Fitting an antibody Fv to a RelE/ParE family toxin

The surface this antibody covers joins a largely nonpolar helical patch to a stretch of strand rich in charged side chains. It belongs to a type II toxin-antitoxin system RelE/ParE family toxin from Phenylobacterium. All structures and binding effects described here are computed, and none has been measured.

The target sequence is: MSWEVRRTRRAEADLVDIWIYIAADSPAAAERVILKLEAAEGRLAEFPEMAPLREDLLPGVRAWAVGDYLIFYRVEPDAVEILRILHGARDLDDLIGG

The starting antibody is: VH: EVQLLESGGGLVQPGGSLRLSCAASGFDFSEHPMAWVRQAPGKGLEWVSRIAMLMPVAHYADSVKGRFTISRDNSKNTLYLQMNSLRAEDTAVYYCAGSRGPSGDDRYFTVNGPFEHWGQGTLVTVSS VL: DIQMTQSPSSLSASVGDRVTITCRASQSISKSLAWYQQKPGKAPKLLIYKASTLQTGVPSRFSGSGSGTEFSLTISGLQPDDFATYYCQQYYNLPFTFGQGTKVEIK

Here is the predicted structure of the unmutated complex.
């Protein structure tokens, strides 16, 4: 069974926003955070159902914590689809508005 | 028609520097991770580096880390490789490559994909 | 790092033959495997990705199979244009790595 990682355009924009926010203080720290999130996406592709369902937030969506960030994703037949990547303390409202 | 056209190769002494360029056309450059792949004469393919689409986040093979820097300018549809502290073992044809995303779905990008687009290569020779 | 080992290193075959090239990964890469064709003096060309999905424009005589650690490329009814070197490549994890290549020569 093949599990590729796909990001929505909104999730890609989330990562860019995360990089911009952190890089204002430290481009090196921003890179480390992005690399950590990328590694987590890879782990989710390896173990697609390891994160719990969060149907209290969105139907069929799973959430995985990485430091201060949450990766919101859905399992598809041949892919893990990354829907959003949000900072848990400052960005939670964007999940609903998206 | 997709085209990737490398330039900047040549003969250089050990310890020297070169900057490679890759001009892209025929596709939406800003929506593809880009990479450099090299091939030493008579040898196989070796991945060198990859850069993200919209962030200056890059990854490097251990053999070049600290010496090579990948960059891109999406406004010019151009990929670059700055090569410093060159060694004899860096002698190779250097290919510009573009990664593939899932076809038929504009809403998603594939994070890791195969290299769908390749340039013709540019030869770098590092010799005293 | 994930090591990719191709077998055989070379083979000789005639037009019309069926040939199979194998590729083994040192750890599971699921189906994140591509096959490339390269002719002397030319850039590689993507043939197959996701282990078995044929790239647009590639003839149907090429097929791929496998998952996990063992993969194969099969050419059914070898044509003169198919004499080349073939590489497998994993894109599961960085660093992306290639097999050492399999040269397919005319018998």
């Amino acid at each position: 069974m093949s599990w590729e990682v796909r990001r929505t355009r909104r999730a890609e924009a989330d990562l860019v926003d995360i990089w911009i926010y952190i890089a204002a203080d430290s481009p090196a720290a921003a890179e480390r955070v992005i690399l950590k999130l990328e590694a987590a996406e890879g782990r989710l592709a390896e173990f697609p159902e390891m994160a719990p369902l969060r149907e209290d937030l969105l139907p069929g969506v799973r959430a995985w914590a990485v430091g201060d960030y949450l990766i919101f994703y859905r399992v598809e037949p041949d892919a893990v689809e990354i829907l959003r990547i949000l900072h848990g303390a400052r960005d939670l409202d964007d999940l609903i508005g998206g | 028609e997709v085209q990737l056209l490398e330039s900047g190769g040549g003969l250089v002494q050990p310890g020297g520097s070169l900057r490679l360029s890759c001009a892209a056309s025929g596709f939406d450059f800003s929506e593809h991770p880009m990479a450099w792949v090299r091939q030493a004469p008579g040898k196989g393919l070796e991945w060198v580096s990859r850069i993200a689409m919209l962030m200056p986040v890059a990854h490097y093979a251990d053999s070049v880390k600290g010496r090579f820097t990948i960059s891109r300018d999406n406004s010019k549809n151009t990929l670059y490789l700055q090569m410093n502290s060159l060694r004899a073992e860096d002698t190779a044809v250097y290919y510009c490559a573009g990664s593939r995303g899932p076809s038929g779905d504009d809403r998603y990008f594939t994070v890791n994909g195969p290299f769908e687009h390749w340039g013709q290569g540019t030869l770098v020779t590092v010799s005293s | 790092d994930i090591q990719m080992t191709q077998s055989p290193s070379s083979l000789s075959a005639s037009v019309g033959d069926r040939v199979t090239i194998t590729c083994r990964a040192s750890q599971s890469i699921s189906k994140s495997l591509a096959w490339y064709q390269q002719k002397p003096g030319k850039a590689p060309k993507l043939l197959i990705y996701k282990a078995s999905t044929l790239q647009t424009g590639v003839p149907s005589r090429f097929s791929g199979s496998g998952s996990g650690t063992e993969f194969s490329l099969t050419i059914s009814g070898l044509q003169p244009d198919d004499f080349a070197t073939y590489y497998c490549q994993q894109y599961y994890n960085l660093p992306f790595t290639f097999g050492q290549g399999t040269k397919v020569e005319i018998k």

Numbering runs sequentially along each chain. In the starting model, heavy-chain CDR-H2 lies against the target's helices, while CDR-H3 pairs its backbone with the strand at target Val5 and Arg7.

What does heavy-chain Met53Tyr do in CDR-H2? It is predicted to be very harmful. Methionine rests against target Glu12, whereas the tyrosine variant cannot be placed reliably on the target. A rigid ring may not fit where a flexible chain does.

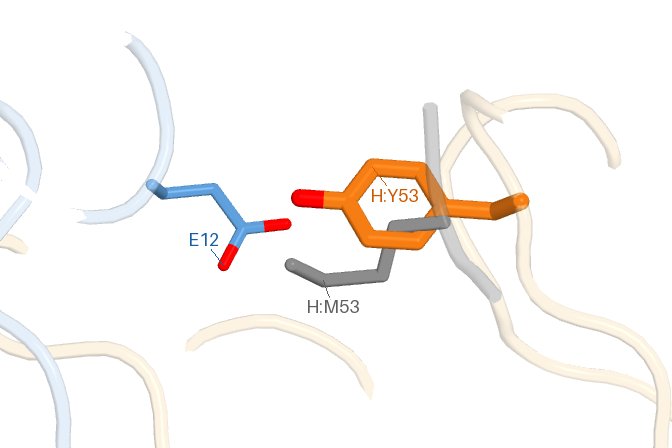
Heavy-chain Met53Tyr is shown beside target Glu12, with the old side chain gray, the new one orange and the target blue. Throughout, dashed lines are the polar contacts of just the one model drawn; a bond that most other predictions lack is treated as absent in the text.

How does heavy-chain Val57Phe fare in the same loop? It ranks far lower than the start. Valine nestles against target Ile34 and Leu35, and with phenylalanine no dependable complex emerges. Both side chains are nonpolar, so size or shape is the likely difficulty.

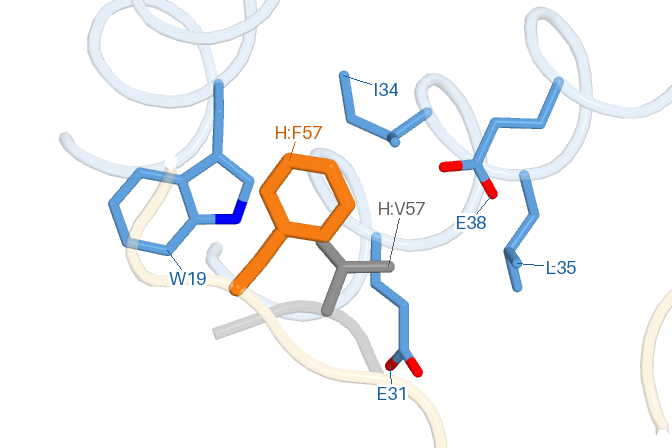
Heavy-chain Val57Phe appears with target Trp19, Ile34, Leu35 and Glu38.

What comes of adding a hydroxyl in CDR-H3 through heavy-chain Phe109Tyr? The replacement is predicted to be harmless, with no clear gain. Phenylalanine leans on target Arg9 and forms a backbone hydrogen bond with target Arg7. Tyrosine keeps both interactions, hydrogen-bonds to Arg9 and reaches target Glu12. The added bond may only repay the cost of shedding water, and the starting design stays.

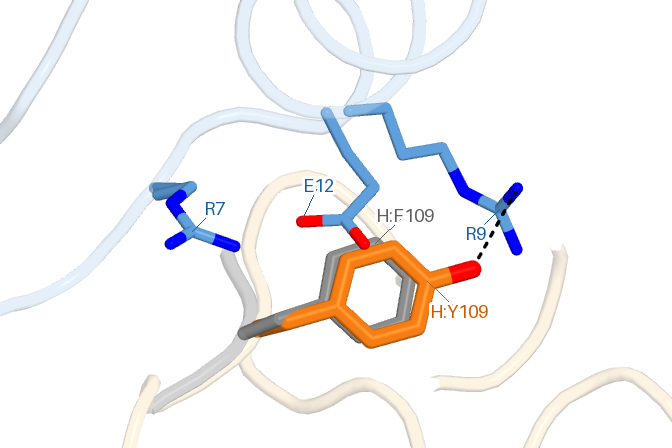
Heavy-chain Phe109Tyr is drawn with target Arg7, Arg9 and Glu12.

Where does heavy-chain Tyr108Phe + Val111Lys rank? Far lower than the start. In CDR-H3, Tyr108 touches target Arg6, Thr8 and Glu81 and hydrogen-bonds to the last, while Val111 sits against target Val5 and Arg7. The variant's binding geometry is uncertain. Losing the hydroxyl or bringing a positive charge near Arg7 could be responsible, but the pair does not separate these effects.

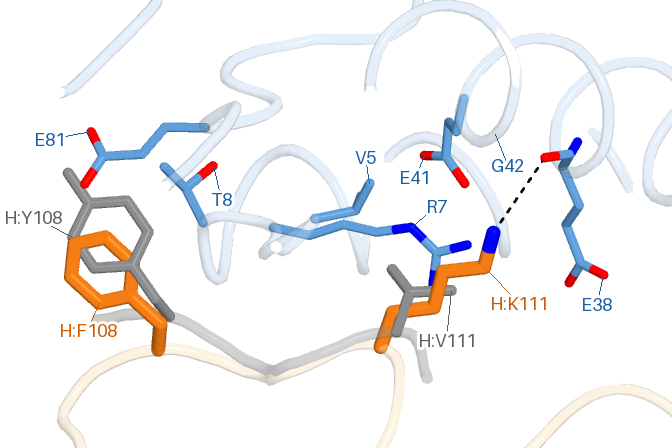
Heavy-chain Tyr108Phe + Val111Lys is shown among target residues including Val5, Arg7, Thr8 and Glu81.

What happens with heavy-chain Pro56Ala + Val57Thr? The pair is predicted to diminish binding greatly. Pro56 lies against target Trp19, and Val57 against target Ile34 and Leu35. The new contacts cannot be modelled with confidence. Alanine frees the backbone and threonine brings a hydroxyl to a greasy patch, and either might unsettle CDR-H2.

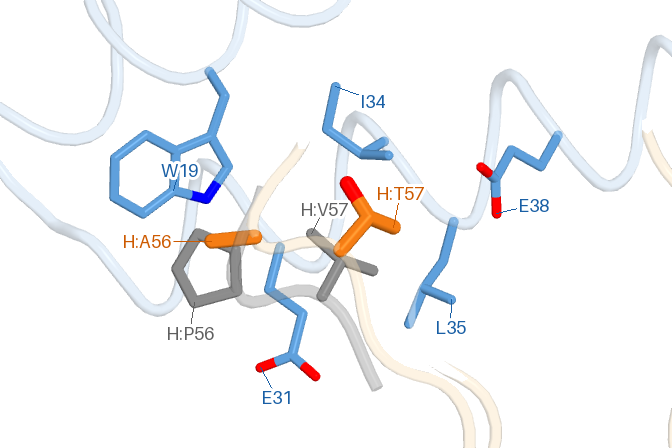
Heavy-chain Pro56Ala + Val57Thr appears near target Trp19, Ile34 and Leu35.

How does light-chain Lys31Arg, in CDR-L1, compare with the start? It ranks about level and is not kept. Neither side chain holds a steady contact with the target, which probably explains the indifference. Elsewhere, light-chain Lys50 no longer sits close to the like charge of target Arg6, without evident benefit.

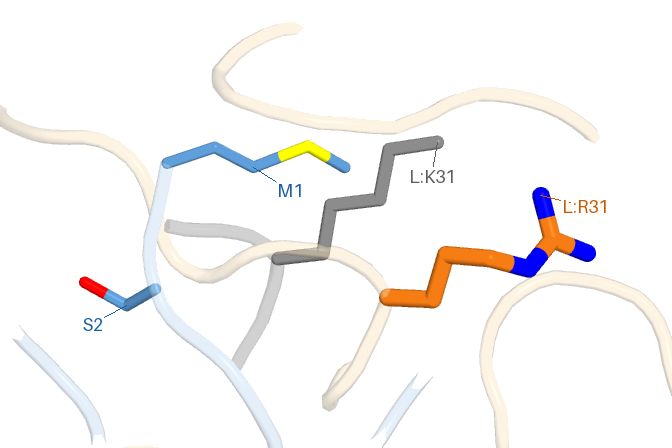
Light-chain Lys31Arg is drawn with target Met1 and Ser2.

What is the effect of heavy-chain Pro56Ile alone? It is predicted to be very harmful. Proline's contact with target Trp19 gives way to a complex with no trustworthy arrangement. Since isoleucine is also nonpolar, proline's compact ring or its restraint on the loop seems to be what matters.

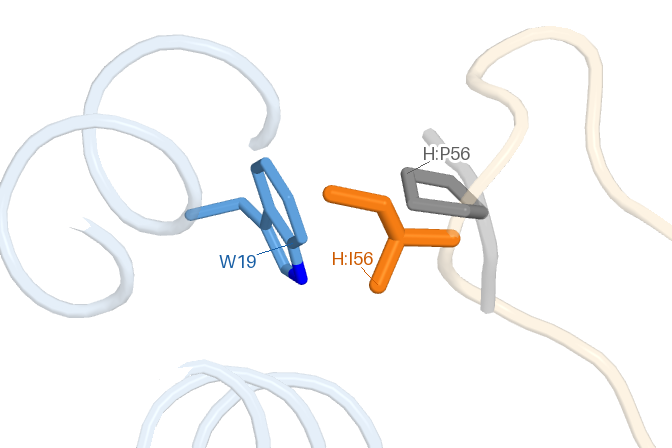
Heavy-chain Pro56Ile is laid onto the earlier design's pose beside target Trp19.

How does a larger ring, heavy-chain Phe109Trp, perform? It is predicted to leave binding about the same, so phenylalanine stays. The backbone bond to target Arg7 survives, while the side chain trades contact with target Arg9 for target Glu12. This site appears to accept several aromatic shapes.

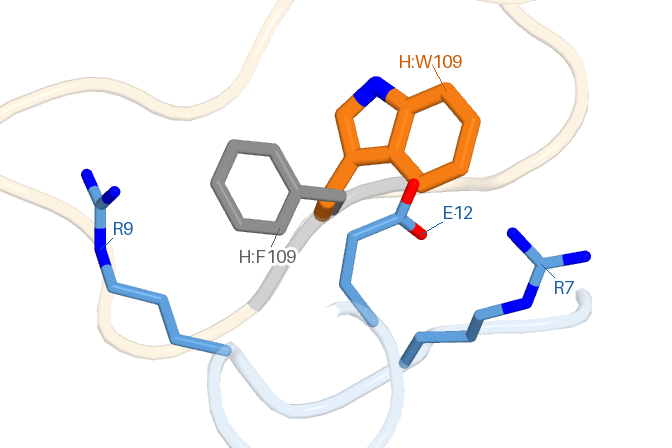
Heavy-chain Phe109Trp is shown with target Arg7, Arg9 and Glu12.

What follows from heavy-chain Leu54Asn in CDR-H2? The variant ranks higher and becomes the best design so far. Leucine presses against target Val16, but asparagine only grazes it, so the contacts do not explain the gain. A small polar residue may suit the loop's turn or its exposure to water.

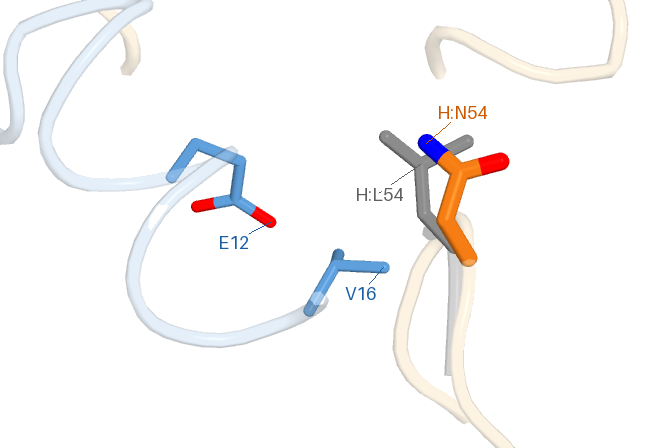
Heavy-chain Leu54Asn appears beside target Glu12 and Val16.

With heavy-chain Asn54 carried forward, what does heavy-chain Phe109Asp do? It is predicted to diminish binding sharply. The phenyl ring now covers target Arg9 and Glu12, and the aspartate variant finds no convincing placement. Although an acid might attract Arg9, it gives up the broad surface shared by the tolerated aromatics and could repel Glu12.

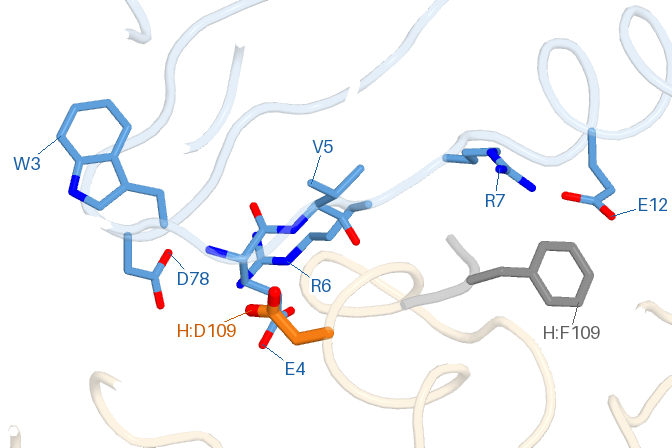
Heavy-chain Phe109Asp is overlaid on the earlier design's pose, with target residues including Val5, Arg6, Arg7 and Glu12.

How does heavy-chain Pro56Met + Phe109Trp compare with the best design so far? It ranks far lower. Proline meets target Trp19 and phenylalanine meets target Arg9 and Glu12, but the contacts of their replacements are unresolved. Tryptophan alone is tolerated in the starting design, so suspicion falls mainly on the loss of proline.

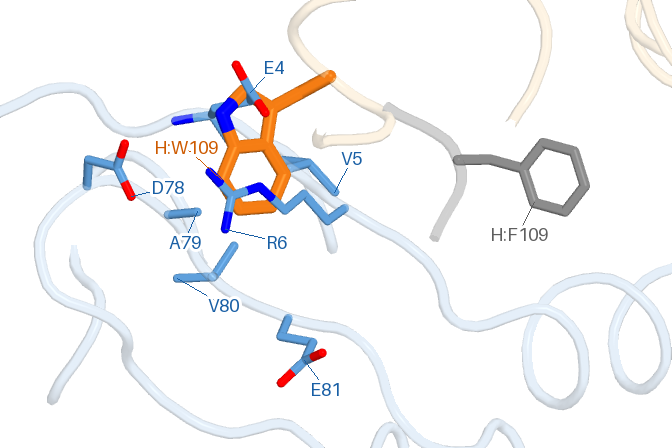
Heavy-chain Phe109Trp from this pair is laid onto the earlier design's pose, with target residues including Glu4, Arg6, Asp78 and Glu81.

What does heavy-chain Val111Gln do along the target's strand? It is predicted to be harmful. Glutamine retains the backbone bond and packing with target Val5 but loses valine's contact with target Arg7. A backbone bond between heavy-chain Arg107 and target Arg9 also disappears. Valine's branched side chain favors extended backbones and may help keep CDR-H3 aligned.

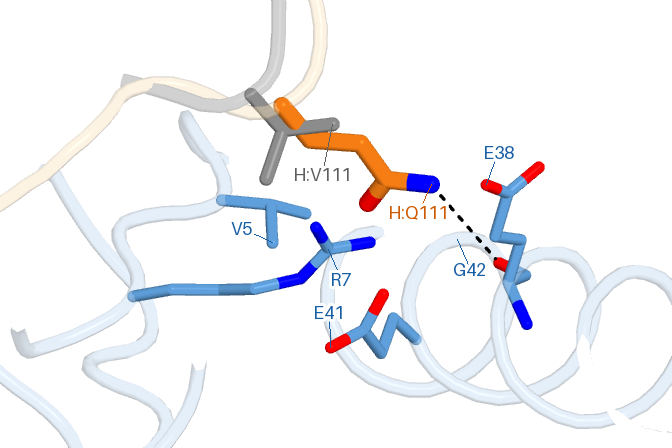
Heavy-chain Val111Gln is drawn with target Val5, Arg7, Glu38 and Glu41.

And heavy-chain Glu31Asp + Pro56Leu? This variant ranks far lower than the best design so far. Heavy-chain Glu31, in CDR-H1, forms a salt bridge with target Arg9, and Pro56 rests on target Trp19. After the replacements, no reliable docking is found. The shorter acid might miss its partner, though every variant lacking Pro56 has fared badly.

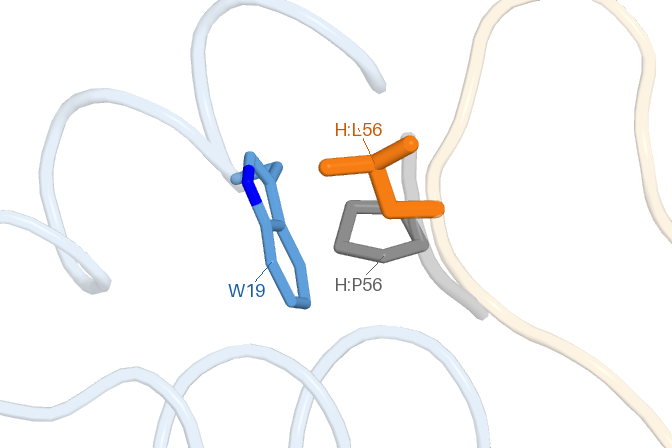
Heavy-chain Pro56Leu from this pair is shown beside target Trp19.

What results from heavy-chain Met55Ile, facing the helices? It is predicted to boost binding and is carried forward with Asn54. Methionine at this stage touches target Leu15, Trp19 and Ile34. Isoleucine keeps the latter two and exchanges Leu15 for target Val16. A stiffer nonpolar side chain may fill this patch while giving up less freedom of motion.

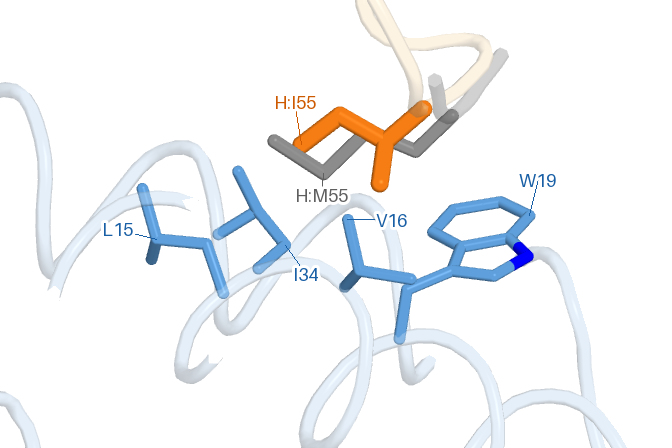
Heavy-chain Met55Ile appears among target Leu15, Val16, Trp19 and Ile34.

How does heavy-chain Phe115Leu + light-chain Leu94Tyr, in CDR-H3 and CDR-L3, fare? The pair is predicted to be helpful, and both replacements are kept. Neither position contacts the target steadily, before or after. However, light-chain Tyr92 leaves target Ser2 and hydrogen-bonds to target Glu46, while light-chain Ser30 loses its bond to the Ser2 backbone. An indirect shift of the loops is plausible, and neither replacement can take sole credit.

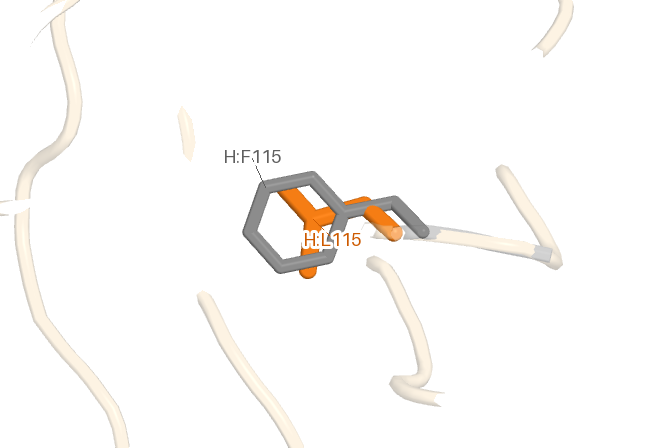
Heavy-chain Phe115Leu is shown with no target residue near enough to draw.

The best design overall carries heavy-chain Leu54Asn + Met55Ile + Phe115Leu and light-chain Leu94Tyr. It ranks far higher than the start, and its interface is predicted with confidence.

Its sequence is: VH: EVQLLESGGGLVQPGGSLRLSCAASGFDFSEHPMAWVRQAPGKGLEWVSRIAMNIPVAHYADSVKGRFTISRDNSKNTLYLQMNSLRAEDTAVYYCAGSRGPSGDDRYFTVNGPLEHWGQGTLVTVSS VL: DIQMTQSPSSLSASVGDRVTITCRASQSISKSLAWYQQKPGKAPKLLIYKASTLQTGVPSRFSGSGSGTEFSLTISGLQPDDFATYYCQQYYNYPFTFGQGTKVEIK

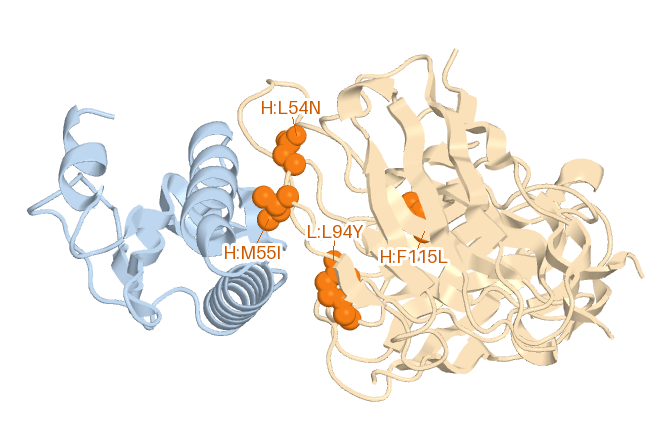
The whole final complex shows the target in pale blue and the binder in pale orange, with side chains that differ from the start as orange spheres.

Against this target, the predictions favor compact nonpolar side chains on the helical patch: heavy-chain Ile55, Pro56 and Val57 together cover target Val16, Trp19, Ile34 and Leu35. Beside them, heavy-chain position 53 prefers methionine to tyrosine, and position 54 prefers asparagine to leucine. Along the strand, they favor an aromatic residue at heavy-chain 109 and valine at 111, with backbones bonded to target Arg7 and Val5.

Polar contacts complete the modelled interface, though their individual worth is untested. Heavy-chain Glu31 and Asp106 pair with target Arg9, heavy-chain His59 with target Glu38, heavy-chain Tyr108 with target Arg6, and light-chain Tyr92 with target Glu46. Heavy-chain Leu115 and light-chain Tyr94 are favored as a pair. Within the heavy chain, the predictions argue against replacing Pro56, putting bulky rings at 53 or 57, placing aspartate at 109, or exchanging Val111 for a long polar side chain.